# Reading an antibody interface with MopA, residue by residue

The starting design was an antibody Fv directed at the molybdenum-pterin-binding protein MopA, and it could not be placed on that target with any confidence. Every structure, gain, loss and neutral result described here was a computational estimate rather than a measurement.

Target sequence: MTRTRHERPTFQLRLVADRDVVLGPGKIDLLAAIAREGSITAASRALNMSYKKAWQLIETMNRHFPSEVIATSTGGSTRGGAELTSLGEELLARYRAIERRLDPEACDDARALLALMAGEA

Starting Fv: VH: QVQLVQSGAEVKKPGASVKVSCKASGYTFTDYHINWMRQAPGQGLEWMGWIFVFDGLTTYADKFQGRVTFTLDTSISTAYMELSRLRSDDTAVYYCARPLLPYAVGTGFAIWGQGTLVTVSS VL: DVVMTQSPLSLPVTLGQPASISCRSSQSLLGYLGKTYLHWYLQKPGQSPQLLIYEASNRASGVPDRFSGSGSGTDFTLKISRVEAEDVGVYYCMQSERSRYTFGQGTKLEIK

A model of the two together, with the target as the first chain:
């Protein structure tokens, strides 16, 4: 469950299976940060989460898909590197595509729902 | 007609920067990555990185990290590649390319720009 | 990074004869749902590269059926059943199973 304070009304997209949040904003942000930063350590710092939490999110995704979402590199792990696999890239791209279709700038129903909220003229 | 049209050839001195444009037409620009490659004279193709047009997410090849920047102007369906602190071994033809399918990255590059020669000489 | 190794690097061929180009990756390119993230390009003299084969064995639109791709895992082959003059150029394999894509060195096909 999210504990994040939302200063403005927002939509969140979650894919749920077997009582897991398989994909959601947190997991997708992690995939994007790994692609950008090139390591799990740097990605977790950028997202203000622990390395252990980042790994737990990765493992949850790996349980629900046919292969791993990231690939780690290194002989001996002293420098630690990570990048998305082709699966990880597609999860990120497809999730973002769904988010775009739900964006109030692109979705009349989303905009209408926001306009029904208290404080709208 | 799906196509990518790049800016014209450039001649630069060492230490300068170059910015190559790649204008897309005939498809939904925001649904695809744009990949950048280069090819030095007589050499093979080298991948420089990609930018996902939808959200601006970038991945750069390690060799170019810190010297290359990909940017977008979605209002004119154009991607840009800027390479700084140019050296003579940056002389190459630079290409932009688009994947075969939207959102399903890694399906091969079906559409290529015509290439932009950048010459770096003293 | 995944290292892509092509052989041969130079391939002189008699017109009308078959040609075969090998590409080997340092890691498996077999991805999710059984797809293989290996692609072949042809760069004709003076032109931009063009996609020939995607996902190891699928011909891109407009590519003649004399071109075929095969292989899985780490070993891949591009075959031309009967080389024509228009097939001259440099052939590249590329992997996209890892988000940092890499190309092979290229194989220059020439008519002897």
């Amino acid at each position: 469950m999210t504990r994040t304070r939302h200063e403005r009304p927002t939509f969140q997209l979650r894919l749920v299976a077997d009582r897991d949040v398989v994909l959601g904003p947190g997991k997708i942000d992690l995939l994007a940060a790994i692609a950008r930063e090139g390591s799990i350590t740097a990605a977790s710092r950028a997202l203000n989460m622990s390395y252990k939490k980042a790994w737990q999110l990765i493992e949850t995704m790996n349980r629900h898909f046919p292969s791993e979402v990231i690939a780690t590199s290194t002989g001996g792990s002293t420098r630690g590197g990570a990048e998305l696999t082709s699966l990880g890239e597609e999860l990120l791209a497809r999730y973002r595509a769904i988010e775009r279709r739900l964006d109030p700038e692109a979705c009349d129903d989303a905009r209408a729902l926001l306009a029904l909220m208290a404080g709208e003229a | 007609q799906v196509q990518l049209v790049q800016s014209g050839a450039e001649v630069k001195k060492p230490g300068a920067s170059v910015k190559v444009s790649c204008k897309a037409s005939g498809y939904t620009f925001t649904d695809y990555h744009i990949n950048w490659m280069r090819q030095a004279p007589g050499q093979g193709l080298e991948w420089m990185g990609w930018i996902f047009v939808f959200d601006g997410l970038t991945t750069y090849a390690d060799k170019f990290q810190g010297r290359v920047t990909f940017t977008l102007d979605t209002s004119i369906s154009t991607a840009y590649m800027e390479l700084s602190r140019l050296r003579s071994d940056d002389t190459a033809v630079y290409y932009c390319a688009r994947p075969l399918l939207p959102y399903a990255v890694g399906t091969g590059f079906a559409i290529w720009g015509q290439g932009t020669l950048v010459t770096v000489s003293s | 990074d995944v290292v892509m190794t092509q052989s041969p690097l130079s391939l002189p061929v008699t017109l009308g004869q078959p040609a075969s180009i090998s590409c080997r990756s340092s890691q498996s390119l077999l991805g999710y749902l059984g797809k293989t993230y290996l692609h072949w390009y042809l760069q004709k003299p003076g032109q931009s590269p063009q996609l020939l084969i995607y996902e190891a064995s699928n011909r891109a639109s407009g590519v003649p059926d004399r071109f075929s791709g095969s292989g899985s895992g780490t070993d891949f082959t591009l075959k031309i059943s009967r080389v024509e003059a228009e097939d001259v150029g440099v052939y590249y394999c590329m992997q996209s199973e890892r988000s940092r894509y890499t190309f092979g060195q290229g194989t220059k096909l020439e008519i002897k």

Numbering runs sequentially along each chain, without an antibody numbering scheme. Each mutant carried one replacement and was compared with the parent sequence, meaning the best design up to that point.

## The light-chain loops

The first mutant carried light-chain Y101R, in CDR-L3. Without a reliable starting pose, the tyrosine had no contacts to assign. The replacement was predicted to favor complex formation strongly, and this mutant became the parent sequence. The Fv now had a defined position, with the arginine forming a salt bridge to target E89. Pairing with that carboxylate probably supplied an anchor that neutral tyrosine could not.

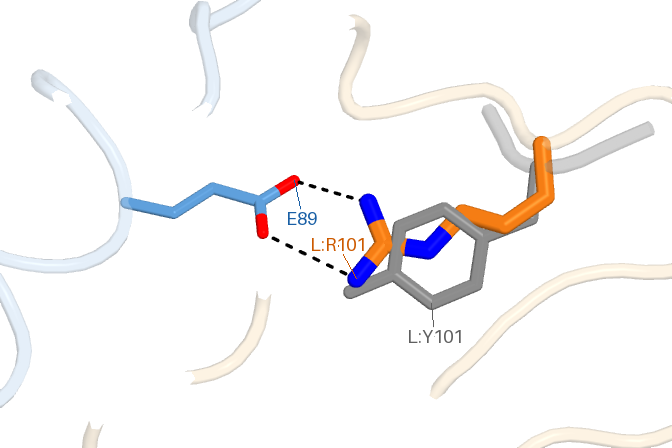
Light-chain Y101R beside target E89, with the old side chain in gray, the new one in orange and the target in blue. These views use one predicted model apiece and draw its polar contacts as dashes; the discussion ignores those that don't recur across predictions.

Light-chain S99H changed a CDR-L3 serine that hydrogen-bonded to target E89, rested against L84, and made backbone hydrogen bonds with E83 and L84. For predicted binding, the replacement was detrimental, so serine stayed. Histidine kept those bonds and added contact with target A35 and E89, but heavy-chain Y103 lost its contact with target R94. The larger ring may have shifted the Fv enough to loosen the fit elsewhere.

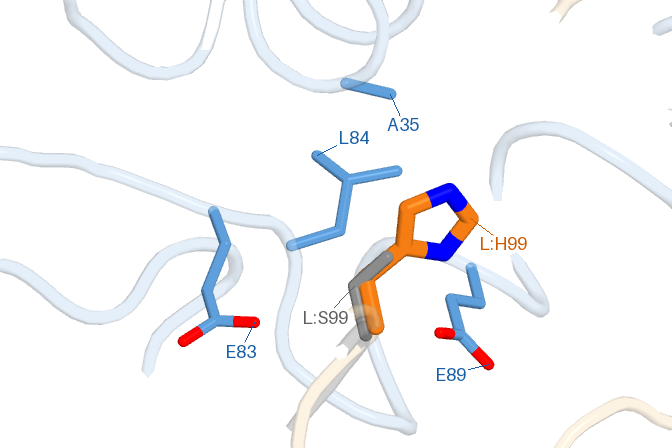
Light-chain S99H with target A35, E83, L84 and E89.

In CDR-L1, light-chain Y32L replaced a tyrosine lying against target P66 and L87. Judged against the parent sequence, it conferred greatly diminished binding in the model and was dropped. The complex could no longer be modelled reliably. The broad aromatic ring probably covered this patch in a way that the shorter, branched leucine could not.

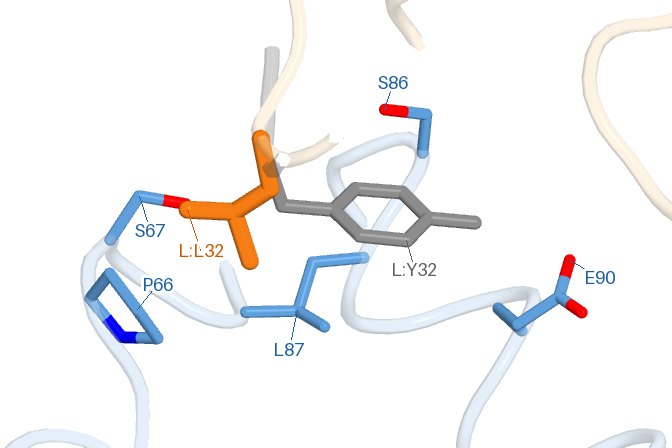
Light-chain Y32L with target P66, S67, S86, L87 and E90.

Light-chain E97M altered a CDR-L3 glutamate that held target S86 through both backbone and side-chain hydrogen bonds. The expected effect on affinity was detrimental, and glutamate was retained. Methionine preserved only the backbone pairing. Losing the polar side-chain bond seemingly cost more than a new hydrogen bond between heavy-chain Y103 and target R100 returned.

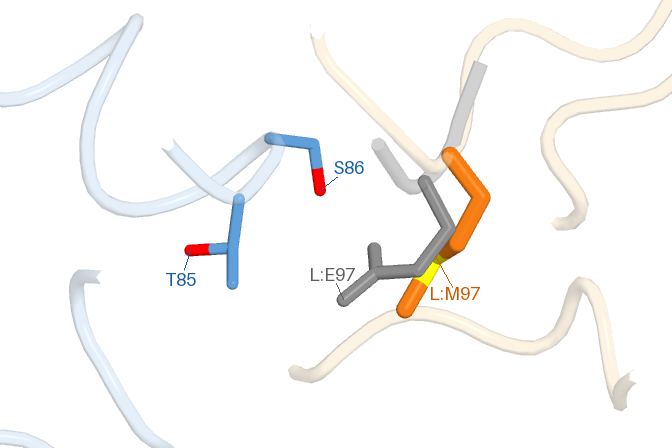
Light-chain E97M with target T85 and S86.

Light-chain R100P replaced a CDR-L3 arginine that leaned on target E83 and hydrogen-bonded to it through the backbone. The takeaway was that predicted binding deteriorated sharply, and the mutant was set aside. No trustworthy pose remained. Proline lacks an amide hydrogen and restricts backbone geometry, so it may have both broken that bond and distorted the loop.

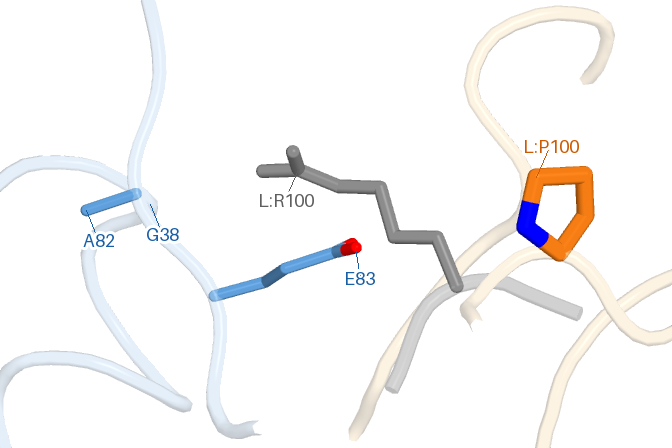
Light-chain R100P with target G38, A82 and E83.

Light-chain R100Y changed the same arginine, with the same contacts to target E83. Swapping in tyrosine was predicted to leave the Fv a weaker binder, so arginine stayed. Both the backbone bond and the packing survived, so the contacts alone did not explain the loss. A positive charge near the acidic target E83 may have mattered.

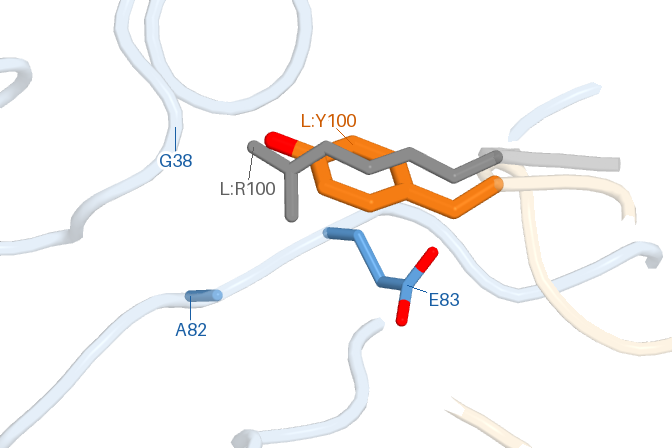
Light-chain R100Y with target G38, A82 and E83.

## The heavy-chain loops along the target helix

Heavy-chain V105P replaced a CDR-H3 valine that sat against target E89. The computation indicated that it favored complex formation, and it was carried forward. Proline touched the same glutamate, while heavy-chain W50 gained a hydrogen bond to target E89 and heavy-chain D31 gained a salt bridge to target R100. Here the rigid ring may have steadied a loop shape that seated the heavy chain better.

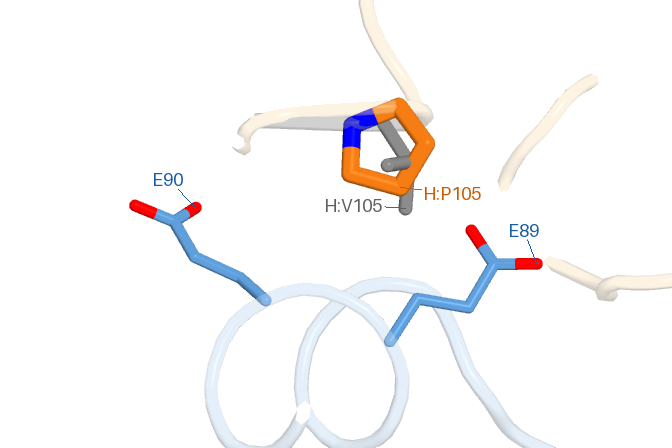
Heavy-chain V105P with target E89 and E90.

In CDR-H2, heavy-chain F54L replaced a phenylalanine lying across target R96 and R100. For modelled binding it was beneficial, and it joined the parent sequence. Leucine touched both arginines, reached target A97 and made a backbone hydrogen bond to target R100, although that arginine lost its bonds to heavy-chain T30 and D31. The smaller side chain plausibly nestled closer to the helix, between the arginines' aliphatic stems.

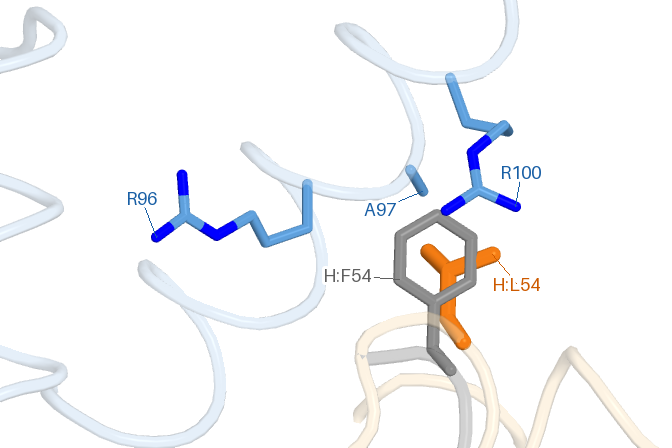
Heavy-chain F54L with target R96, A97 and R100.

## Around target E83, R96 and R100

Light-chain R100K changed an arginine that by now formed a salt bridge with target E83, alongside its packing and backbone bond. Judged against the parent sequence, it conferred essentially no change in predicted binding, and arginine was kept. Lysine retained the packing and backbone bond without the salt bridge, and light-chain S99 gained packing against target E89. Together with the proline and tyrosine results, this suggested that a backbone amide and a positive charge mattered more than that particular bridge.

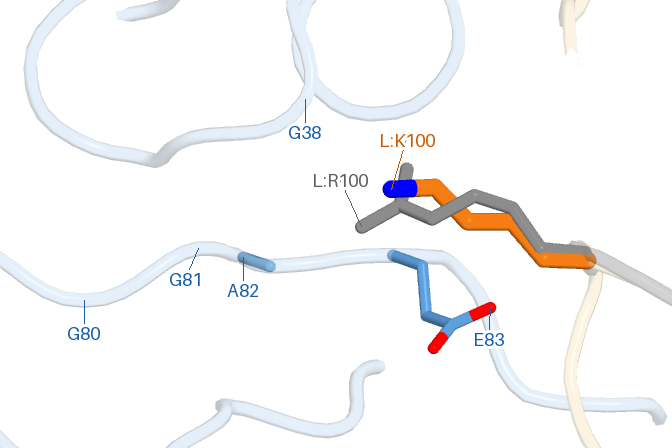
Light-chain R100K with target G38, G80, G81, A82 and E83.

Heavy-chain D55V removed a CDR-H2 aspartate that formed a salt bridge with target R96. No appreciable effect on affinity was expected, and the parent sequence stood. Valine rested against that arginine instead, while heavy-chain F52 gained contact with target L92 and R96. The added nonpolar contact apparently offset the lost charge pair.

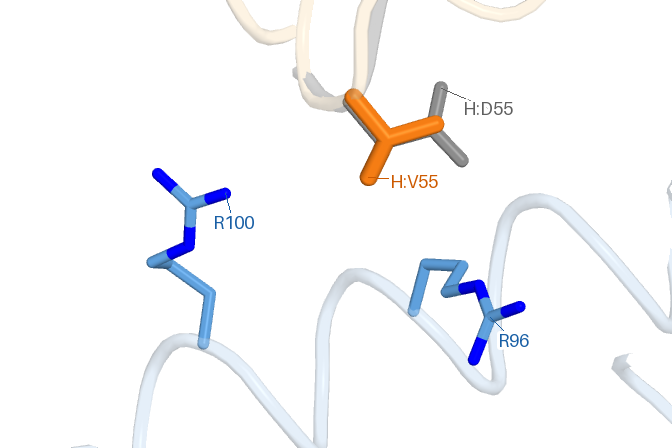
Heavy-chain D55V with target R96 and R100.

Heavy-chain L54D replaced the leucine that touched target R96, A97 and R100 and bonded to R100 through its backbone. The upshot was that computed binding deteriorated, so leucine remained. Aspartate made a salt bridge with target R100 but gave up the leucine's contacts, while heavy-chain F52 picked up target R96. Across phenylalanine, leucine and aspartate, a compact hydrophobic fit seemed to count for more than either ring size or complementary charge.

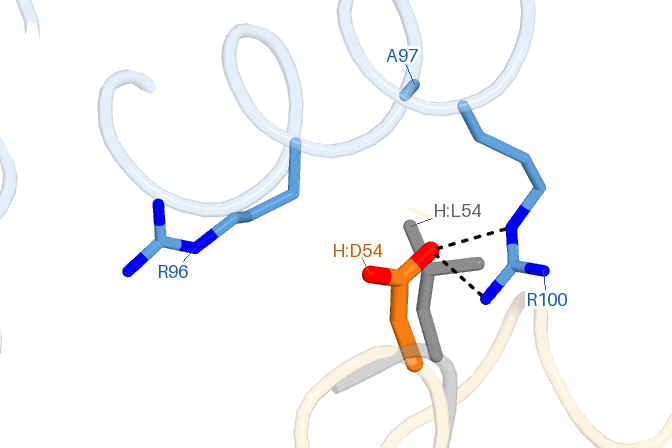
Heavy-chain L54D with target R96, A97 and R100.

## Small residues near target S86 and E89

Light-chain S96K changed a CDR-L3 serine that only grazed target S86. Swapping in lysine was predicted to make the Fv a much weaker binder, and it was not kept. Lysine also made only glancing contact with that residue, so the interface offered no direct explanation. One possibility was that a long, charged side chain disturbed the antibody's own loop packing.

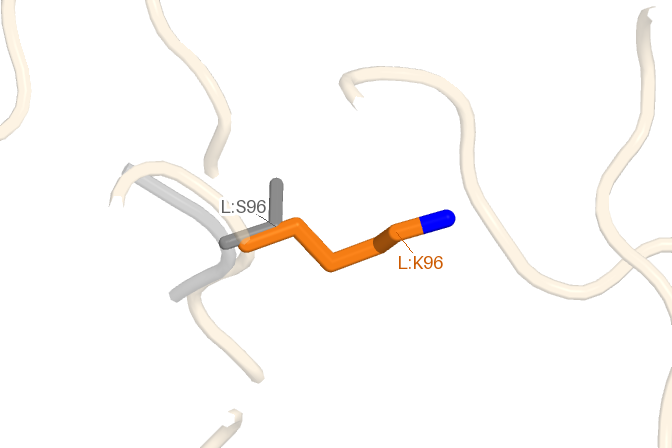
Light-chain S96K, with no target residue near enough to be drawn.

Heavy-chain G106D replaced a CDR-H3 glycine that scarcely reached target E89. It was predicted to disfavor complex formation, and glycine stayed. Aspartate gained contact with target S86 but sat close to target E90. Repulsion between the carboxylates probably outweighed both that contact and a regained hydrogen bond from heavy-chain T30 to target R100.

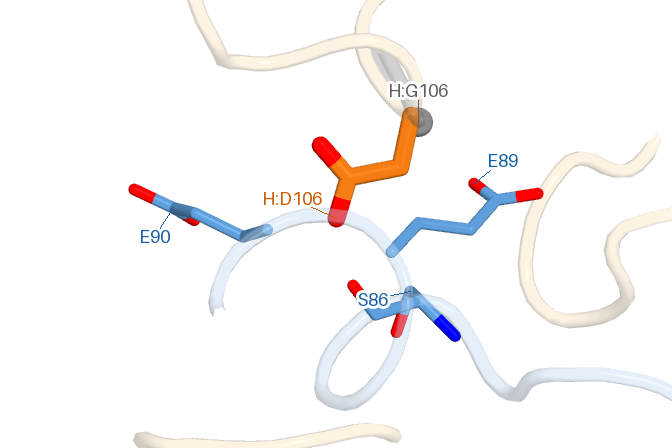
Heavy-chain G106D with target S86, E89 and E90.

## CDR-H2 at target A32, R36 and L92

Heavy-chain L57R replaced a leucine nestled against target A32, R36 and L92. For predicted binding it was strongly detrimental, and leucine was retained. Arginine still touched target A32 and L92 but lost R36. The hydrogen bonds from heavy-chain W50 to target E89 and from heavy-chain T59 to the target A35 backbone disappeared, and light-chain S99 rearranged its contacts. A long cation probably suited this largely nonpolar patch poorly, especially beside target R36, and unsettled its neighbors.

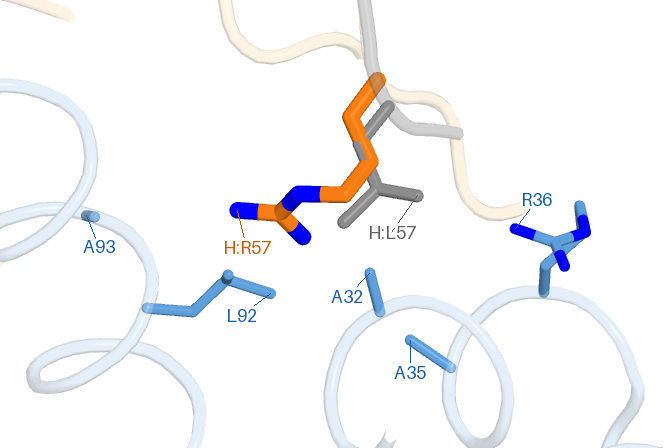
Heavy-chain L57R with target A32, A35, R36, L92 and A93.

## The whole interface

The best design combined light-chain Y101R with heavy-chain V105P and F54L. It had a confidently modelled interface and was predicted to bind far better than the starting Fv.

Final Fv: VH: QVQLVQSGAEVKKPGASVKVSCKASGYTFTDYHINWMRQAPGQGLEWMGWIFVLDGLTTYADKFQGRVTFTLDTSISTAYMELSRLRSDDTAVYYCARPLLPYAPGTGFAIWGQGTLVTVSS VL: DVVMTQSPLSLPVTLGQPASISCRSSQSLLGYLGKTYLHWYLQKPGQSPQLLIYEASNRASGVPDRFSGSGSGTDFTLKISRVEAEDVGVYYCMQSERSRRTFGQGTKLEIK

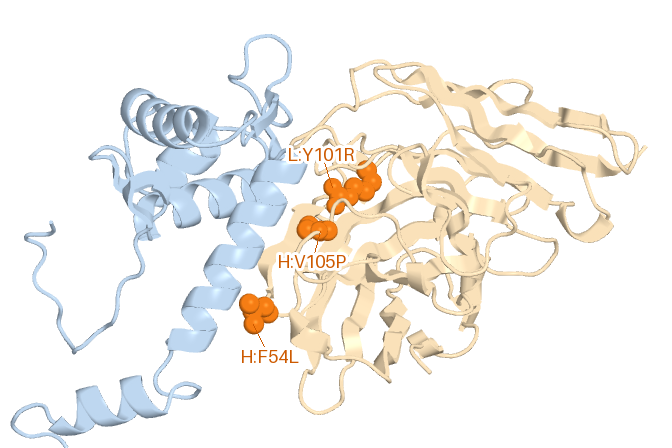
The final complex, with the target in pale blue, the binder in pale orange and the side chains that differ from the start as orange spheres.

The predictions favored a binder built around target E89, with a salt bridge from light-chain R101, hydrogen bonds from light-chain S99 and heavy-chain W50, and heavy-chain P105 packed alongside. Along target E83 to S86, they favored a CDR-L3 that kept its backbone hydrogen bonds, with a hydrogen-bonding glutamate at light-chain 97, a small serine at 99, and arginine or lysine at 100. Light-chain 32 did best as tyrosine, which in the final model touched target S86 and L87 and hydrogen-bonded to E90.

On the target's helical surface, the predictions favored leucines at heavy-chain 54 and 57. Heavy-chain F52 and Y103 added aromatic packing around target A93, though neither was varied, and heavy-chain 55 accepted either aspartate or valine.

They disfavored charge in place of those leucines, an acid at heavy-chain 106 near target E90, proline or tyrosine at light-chain 100, and the bulkier residues tried at light-chain 96 and 99. A new salt bridge or extra contact was a poor trade when it displaced packing that already fitted.